# Designing a minibinder against PhaE

How can a small protein grip a mostly helical surface where oily and aromatic side chains lie among acids and bases? It has to cover the nonpolar groups without stranding the charged ones. That is the problem posed by PhaE, a poly(3-hydroxyalkanoate) polymerase subunit from a Chloroflexota bacterium.

Target sequence: MKNSPDGQAPRDAQIGSDAAAESASERAALESVSTTLLMPGEDPSSPYIRDAEHWITVYSELYNFTVGILNRFRTEMAGLQKPAQEYLQSHDVVVHEEQIQRFAHRLAFWNRRLARLRARSGRAQTPTR

Starting binder, 91 residues: MREIIDEIFDLISPFLDEETSEIVRQQMEDKADDPEALAEFATSLFIRFIADNFDGDPDAEQYRHLRELRRAINEFIEYYFENRNRYRRRR

Co-folded model of the target and the binder:
């Protein structure tokens, strides 16, 4: 097992993660999804702590709600005929799993940015209220 | 928001008989002030529709219709949670 040199940055942030043919195709799809699936009005370069707090709240609530929906799908699927289970699994379960991953990644982004914004404020000037 | 709610109803109502369609319409109107409850209700309708119709082996147009309904529900959920939090911070 190879430990990360910085103990940071997922391997997909590293150059090596885009070398495989399938991962190059997946990376292109993920970059398109990440770039185009920001919510309206979401500015990832915002310098304002209040914006980071807003998006943390939005993505936390979306994450929790979508987990609940996914759990409902899984519970309800248990009683369905096999073709319905296969349809829901390949279309709705997968979609909600992808959304949960998207919301978790956006939430992690804004948590890191909030920490950076707070550290910058605390180092550069007197304590904030 | 009302436009998305109307879209969801329009997508599902062709599969309902008249009596059921009126019940669904009433439920959606009753939940108009509680968009989270409305989203859960729309999701429950979607699951029930799948359960009721996959005994019958849906055709390609029914599959496409389901995909559009899923999209509309997902758009509604994101729109609601963002707008709810935007208004709470508007002061």
């Amino acid at each position: 097992m190879k430990n990360s040199p910085d103990g940071q940055a997922p391997r997909d942030a590293q150059i090596g993660s885009d070398a495989a043919a399938e991962s190059a195709s997946e990376r292109a799809a993920l970059e398109s999804v990440s770039t185009t699936l920001l919510m309206p009005g979401e500015d990832p370069s915002s310098p304002y702590i209040r914006d980071a707090e807003h998006w943390i709240t939005v993505y936390s609530e979306l994450y929790n709600f979508t987990v609940g929906i996914l759990n409902r799908f899984r519970t309800e699927m248990a009683g369905l005929q096999k073709p319905a289970q296969e349809y829901l699994q390949s279309h709705d379960v997968v979609v909600h799993e992808e959304q949960i991953q998207r919301f978790a990644h956006r939430l992690a982004f804004w948590n890191r940015r909030l920490a950076r914004l707070r550290a910058r404020s605390g180092r550069a000037q007197t304590p904030t209220r | 928001m009302r436009e998305i709610i109307d879209e969801i109803f329009d997508l599902i109502s062709p599969f309902l008989d008249e009596e059921t369609s009126e019940i669904v319409r009433q439920q959606m109107e009753d939940k108009a002030d509680d968009p989270e409850a409305l989203a859960e209700f729309a999701t429950s309708l979607f699951i029930r529709f799948i359960a009721d119709n996959f005994d019958g082996d849906p055709d390609a147009e029914q599959y496409r219709h389901l995909r559009e309904l899923r999209r509309a529900i997902n758009e509604f959920i994101e729109y609601y949670f963002e707008n709810r939090n935007r208004y709470r911070r508007r002061r």

All structures and binding effects here are computed, not measured. Each variant is built from the current lead and compared with it, and every substitution is in the binder.

## Thr43Asn + Ala51Val

What do an amide and a larger nonpolar group do in helix 3?

Result: The variant comes out ahead in the prediction and becomes the current lead. Thr43 touches target Ile69 and Phe73, whereas Asn43 keeps only Ile69. Position 51 grazes target Leu80 either way. Elsewhere, binder Glu40 gains a salt bridge to target Arg72 as binder Ser44 loses its hydrogen bond there. Neither substitution's own contacts explain the gain.

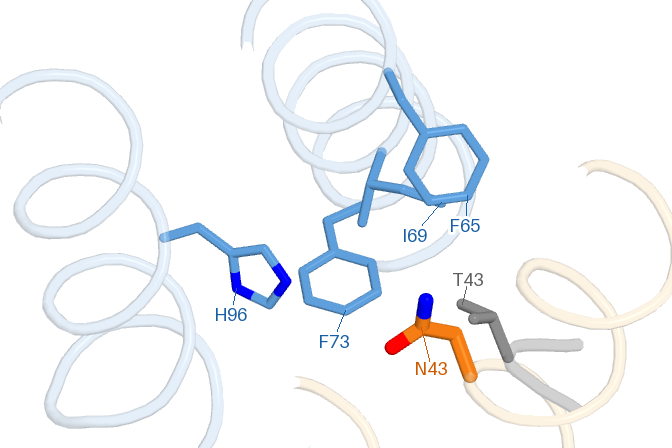
Thr43Asn near target Phe65, Ile69, Phe73 and His96, with the old side chain gray, the new one orange and target residues blue. Here and below, any dashes link polar atoms that lie close in one sampled model; the text counts only contacts that most of the models share.

## Arg70Ile + Asn85Arg

What if helix 4 loses one arginine and gains another?

Result: The predicted loss is large, with no reliable binding pose. Isoleucine cannot reproduce Arg70's salt bridge to target Asp92. Arg85 replaces a compact hydrogen-bond partner of target Glu61 with a long cation. Either could be responsible.

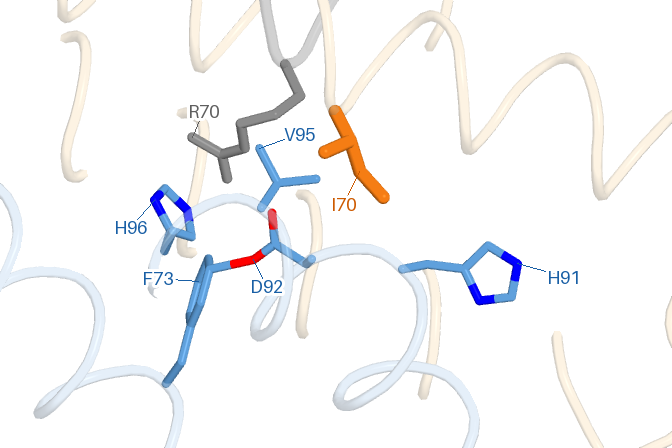
Arg70Ile near target His91, Asp92, Val95 and His96.

## Glu78Gln + Glu82Asp

What follows from neutralizing one helix 4 acid and shortening another?

Result: Predicted binding is essentially unchanged, and the lead stays. Gln78 still lies against target Met39, Leu62 and Phe103. A hydrogen bond to target Arg102 replaces Glu78's salt bridge there and its hydrogen bond to Gln99. Asp82 keeps the hydrogen bond to target His54 but no longer reaches Val58.

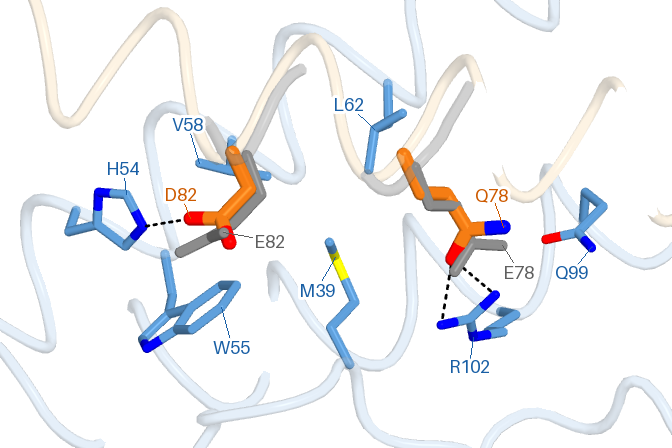
Glu78Gln + Glu82Asp near target His54, Trp55, Gln99 and Arg102.

## Arg70Val + Glu78Val

How does helix 4 fare with valine at both positions?

Result: This is a far poorer predicted binder, with no dependable pose. Valine is short and uncharged, so it probably sacrifices both reach and the salt bridges to target Asp92 and Arg102.

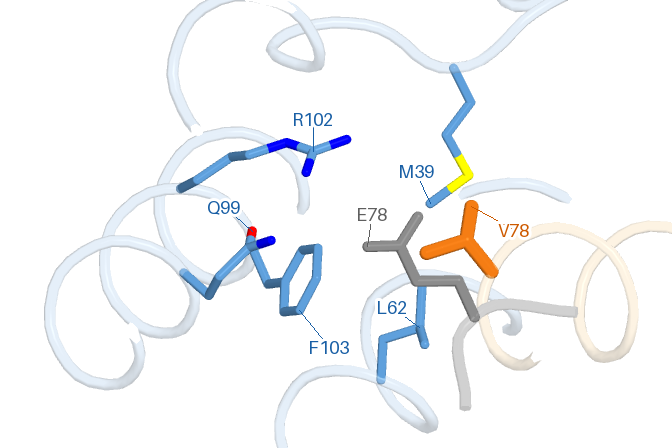
Glu78Val near target Met39, Leu62, Gln99, Arg102 and Phe103.

## Phe46Ala + Phe54Tyr

What happens when one helix 3 ring goes and another gains a hydroxyl?

Result: The pair is predicted to boost binding and is carried forward. Phe46 rests on target Asp92, which Ala46 only brushes. Phe54 contacts target Tyr87, while Tyr54 meets Pro83 and Ala84 and hydrogen-bonds to Gln81. Binder Glu36 also gains a salt bridge to target Arg72. Uncrowding an acid or adding a polar contact might help, but the effects cannot be separated.

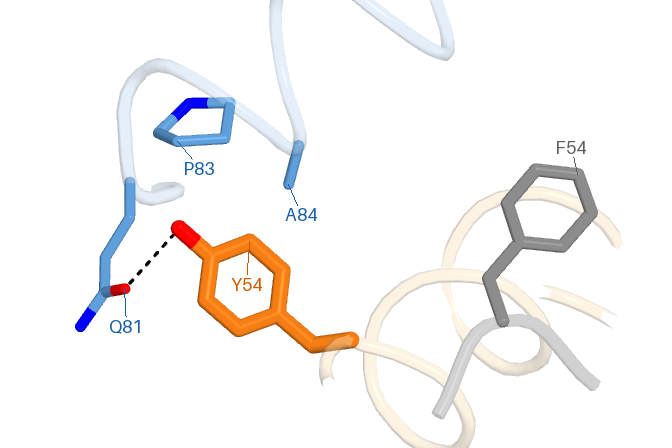
Phe54Tyr near target Gln81, Pro83 and Ala84, with the old binder laid onto the new pose.

## Tyr63Leu + Asn85Asp

What do a leucine and an extra acid bring to helix 4?

Result: The predicted effect is positive, making this the current lead. Leu63 keeps Tyr63's contacts with target Tyr87 and His91 but loses its hydrogen bond to Asp92. Position 85 switches its hydrogen bond from target Glu61 to His54, a plausible partner for a carboxylate. Binder Asp57, in a loop, now hydrogen-bonds to target Tyr87. The credit belongs to the pair.

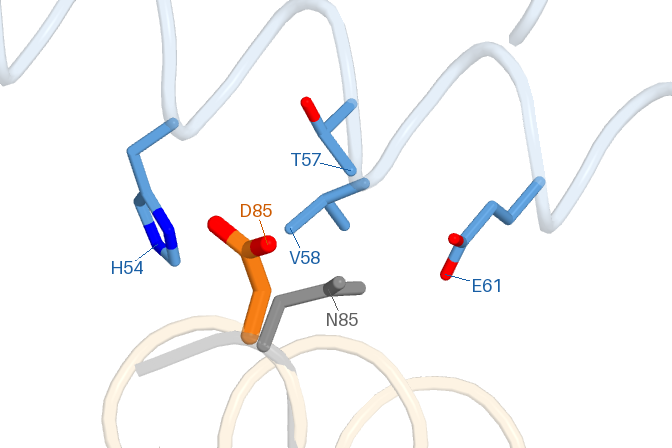
Asn85Asp near target His54, Thr57, Val58 and Glu61.

## Arg67Lys + Arg70Pro

How do lysine and proline serve in place of these helix 4 arginines?

Result: The variant falls far behind in the prediction, and its placement is uncertain. Arg67 hydrogen-bonds to target His91, and lysine at least keeps its charge. Proline removes Arg70's salt bridge to target Asp92 and may also distort the helix.

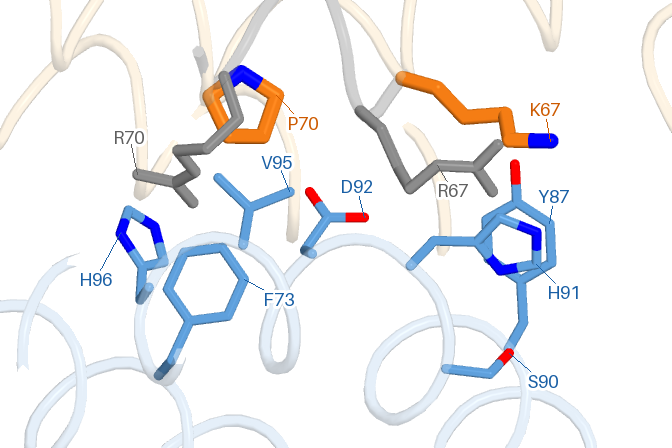
Arg67Lys + Arg70Pro near target His91, Asp92, Val95 and His96.

## Ile77Val + Glu78Ile

What comes of branched nonpolar residues at these neighboring helix 4 positions?

Result: A large predicted loss follows, without a credible pose. Valine offers less surface to target Phe65 than Ile77 does. Ile78 cannot hydrogen-bond to target Gln99 or Arg102, a likely cost.

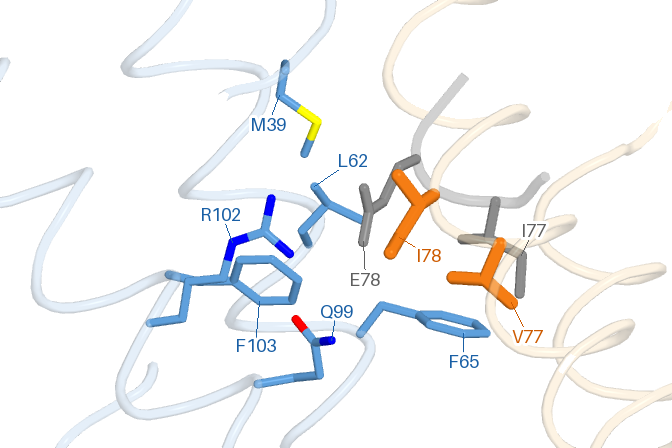
Ile77Val + Glu78Ile near target Leu62, Phe65, Gln99 and Arg102.

## Asn74Ile + Glu78Ile

What about isoleucines a turn apart in helix 4?

Result: The predicted effect is strongly negative, and no pose can be trusted. Asn74 only skims target Val95, His96 and Gln99. Losing Glu78's polar tip is the more obvious suspect, though Ile74 may contribute.

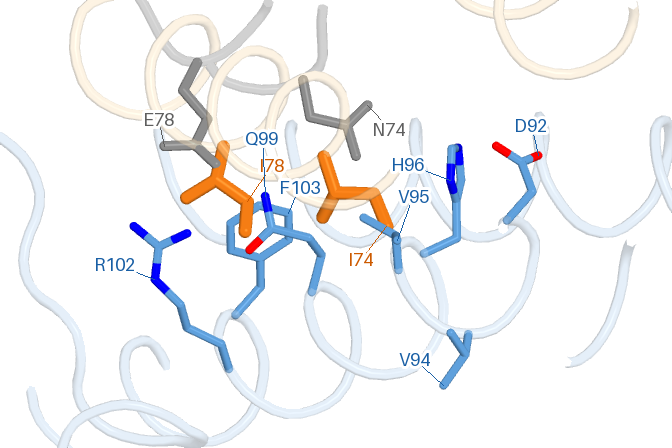
Asn74Ile + Glu78Ile near target His96, Gln99 and Arg102, laid onto the earlier design's pose.

## Ile50Val + Arg70Pro

What if valine enters helix 3 and proline enters helix 4?

Result: These are predicted to diminish binding sharply, leaving the pose unresolved. Val50 has less bulk than Ile50 to set against target Ala84, Tyr87 and Leu88. Pro70 again removes the cation facing target Asp92, obscuring valine's own effect.

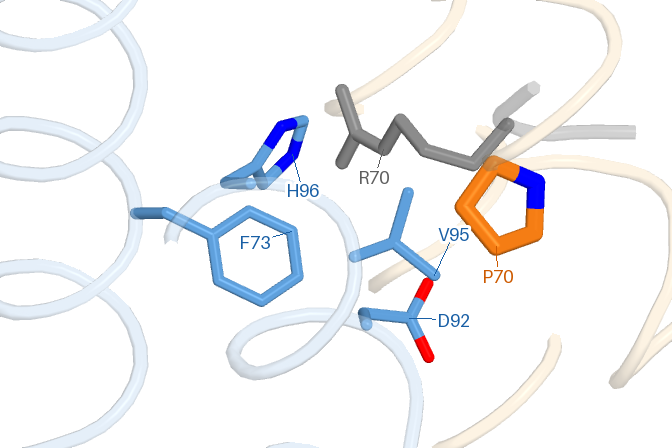
Arg70Pro near target Phe73, Asp92, Val95 and His96.

## Ile47Val + Arg84Lys

How does a conservative substitution in each of helices 3 and 4 fare?

Result: The variant is a much poorer predicted binder. Val47 keeps target Phe73 and Glu76 but loses Leu80, while Lys84 preserves the salt bridge to target Glu61. The pose shifts, and binder Glu36 loses its bridge to target Arg72. The shorter side chain at 47 may seat helix 3 differently.

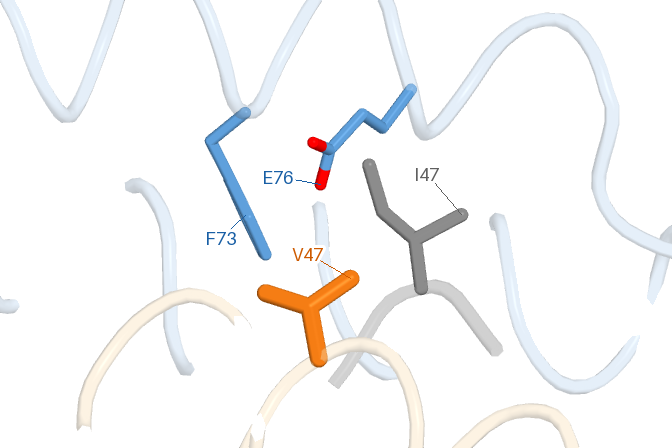
Ile47Val near target Phe73 and Glu76, with the old binder laid onto the new pose.

## Glu36Lys + Phe81Asn

What do a charge reversal in helix 3 and an amide in helix 4 do?

Result: The predicted loss is severe, with no convincing pose. Lys36 puts a cation where glutamate pairs with target Arg72. Asn81 removes the ring covering target Glu61, Leu62 and Phe65. Repulsion and lost packing are both plausible causes.

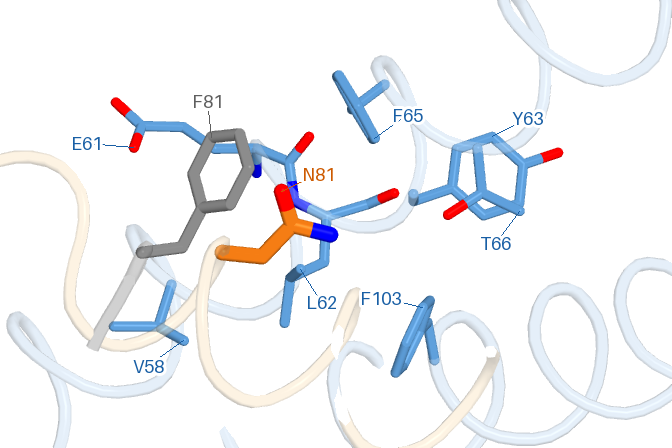
Phe81Asn near target Glu61, Leu62 and Phe65, laid onto the earlier design's pose.

## Ile47Val + Asn74Ile

What happens when helix 3 loses an isoleucine and helix 4 gains one?

Result: This pair comes out far behind in the prediction and yields no reliable pose. Val47 may again fall short of target Leu80. Ile74 puts a nonpolar group near target His96 and Gln99, which could add to the cost.

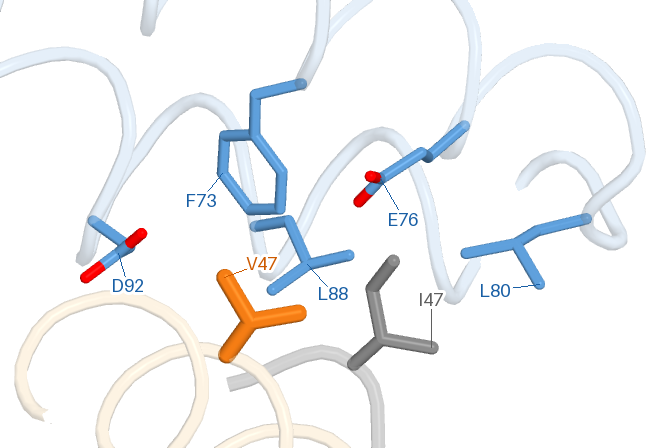
Ile47Val near target Phe73, Glu76 and Leu80, laid onto the earlier design's pose.

## Glu36Leu + Arg71His

How do leucine in helix 3 and histidine in helix 4 compare with the charged originals?

Result: They are predicted to diminish binding greatly, and the pose is uncertain. Leucine cannot pair with target Arg72 as Glu36 does. Histidine, shorter and mostly neutral, is unlikely to preserve Arg71's salt bridge to target Glu98.

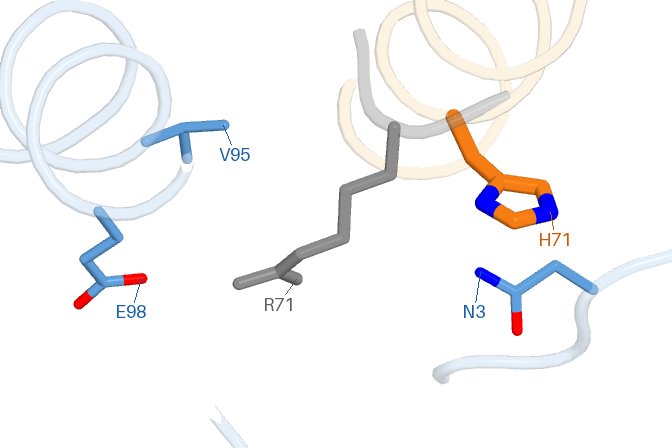
Arg71His near target Asn3, Val95 and Glu98.

## Ile50Leu + Ile77Val

What follows from reshaping an isoleucine in helix 3 and shortening one in helix 4?

Result: The predicted effect is heavily negative. Leu50 keeps target Leu88 but loses Ala84 and Tyr87, while Val77 still touches target Phe65. Binder Pro35, Glu36 and Ala39 also lose contacts. Branching at 50 may matter, since leucine and isoleucine are the same size.

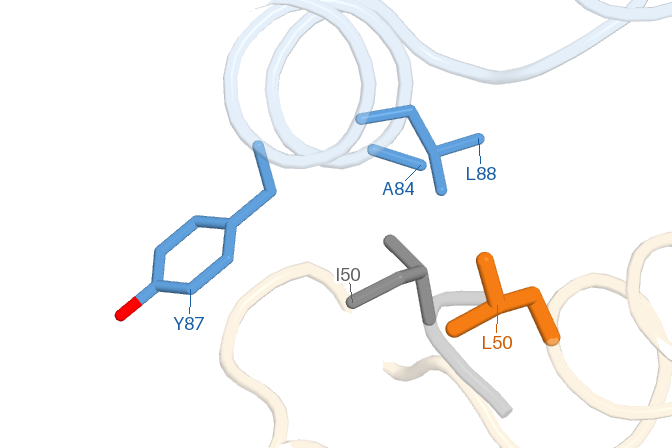
Ile50Leu near target Ala84, Tyr87 and Leu88.

## Leu66Lys + Glu78Tyr

What do a new base and a new ring do in helix 4?

Result: The prediction shows a large loss and no dependable pose. Lys66 replaces a leucine lying against target His91 and Asp92. Tyr78 can hydrogen-bond, but its rigid ring may not fit where glutamate reaches target Gln99 and Arg102.

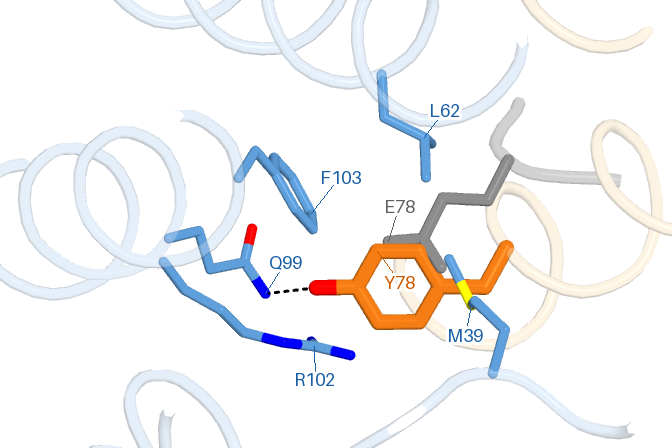
Glu78Tyr near target Met39, Leu62, Gln99, Arg102 and Phe103.

## Pro35Phe + Val51Met

How does helix 3 respond to larger nonpolar residues?

Result: The variant lands far behind in the prediction. Phe35 retains proline's contact with target Phe65, and Met51 presses on target Leu80, which valine only grazes. However, binder Glu36 loses target Arg72, Ala39 loses Ile69, and Asp57 loses Tyr87. The added bulk may disturb the wider fit.

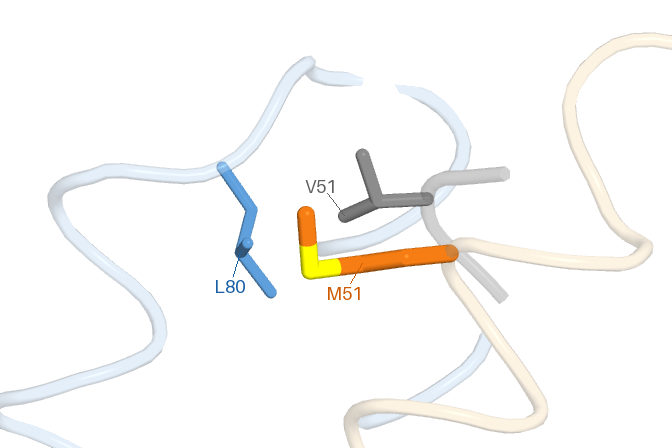
Val51Met near target Leu80, with the old binder laid onto the new pose.

## Ile50Leu + Arg67Lys

What do leucine in helix 3 and lysine in helix 4 do together?

Result: This is a poorer predicted binder. Leu50 holds target Tyr87 and Leu88 but again misses Ala84. Lys67 only brushes target His91, losing arginine's hydrogen bond there and its contact with Val95. Matching size or charge appears insufficient.

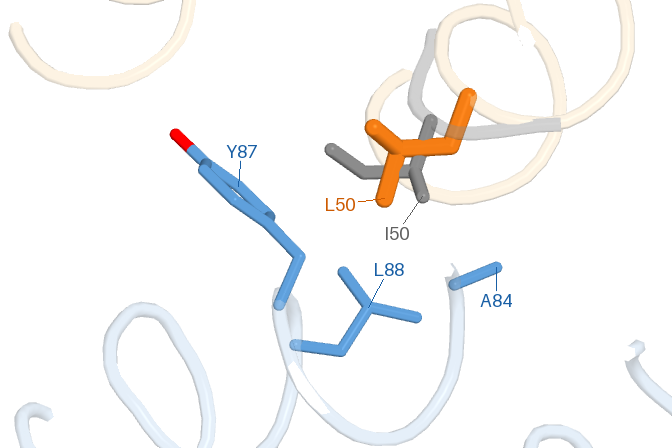
Ile50Leu near target Ala84, Tyr87 and Leu88.

## What the predictions favor against PhaE

The best design carries Thr43Asn + Ala51Val, Phe46Ala + Phe54Tyr and Tyr63Leu + Asn85Asp. It is a far better predicted binder than the start, with a confidently modelled interface.

Final sequence: MREIIDEIFDLISPFLDEETSEIVRQQMEDKADDPEALAEFANSLAIRFIVDNYDGDPDAEQLRHLRELRRAINEFIEYYFENRDRYRRRR

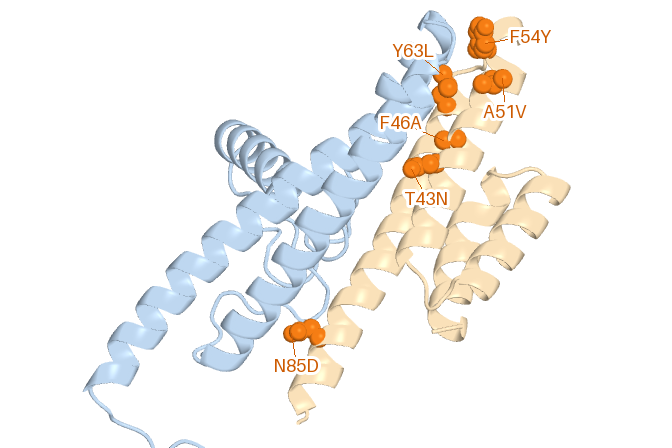
The final complex, with the target pale blue, the binder pale orange and side chains that differ from the start as orange spheres.

Because substitutions come in pairs, these preferences are inferences. The predictions favor closely fitted nonpolar side chains: binder Ile47 against target Phe73 and Leu80, Ile50 against Ala84, Tyr87 and Leu88, and Ile77 and Phe81 against Phe65. Binder Tyr54 and Leu63 flank target Tyr87.

Around this packing, they favor complementary charges: binder Glu36 and Glu40 facing target Arg72, Arg70 facing Asp92, Arg71 facing Glu98, and Arg84 and Arg88 facing Glu61. Binder position 78 suits a long, flexible polar side chain near target Arg102, with glutamine tolerated. Acids at binder 82 and 85 suit target His54, and binder Arg67 suits His91.

The predictions argue against nonpolar replacements at binder 70 and 78, tyrosine at 78, removing the acid at 36, shrinking or reshaping the interface isoleucines, and enlarging 35 and 51 together.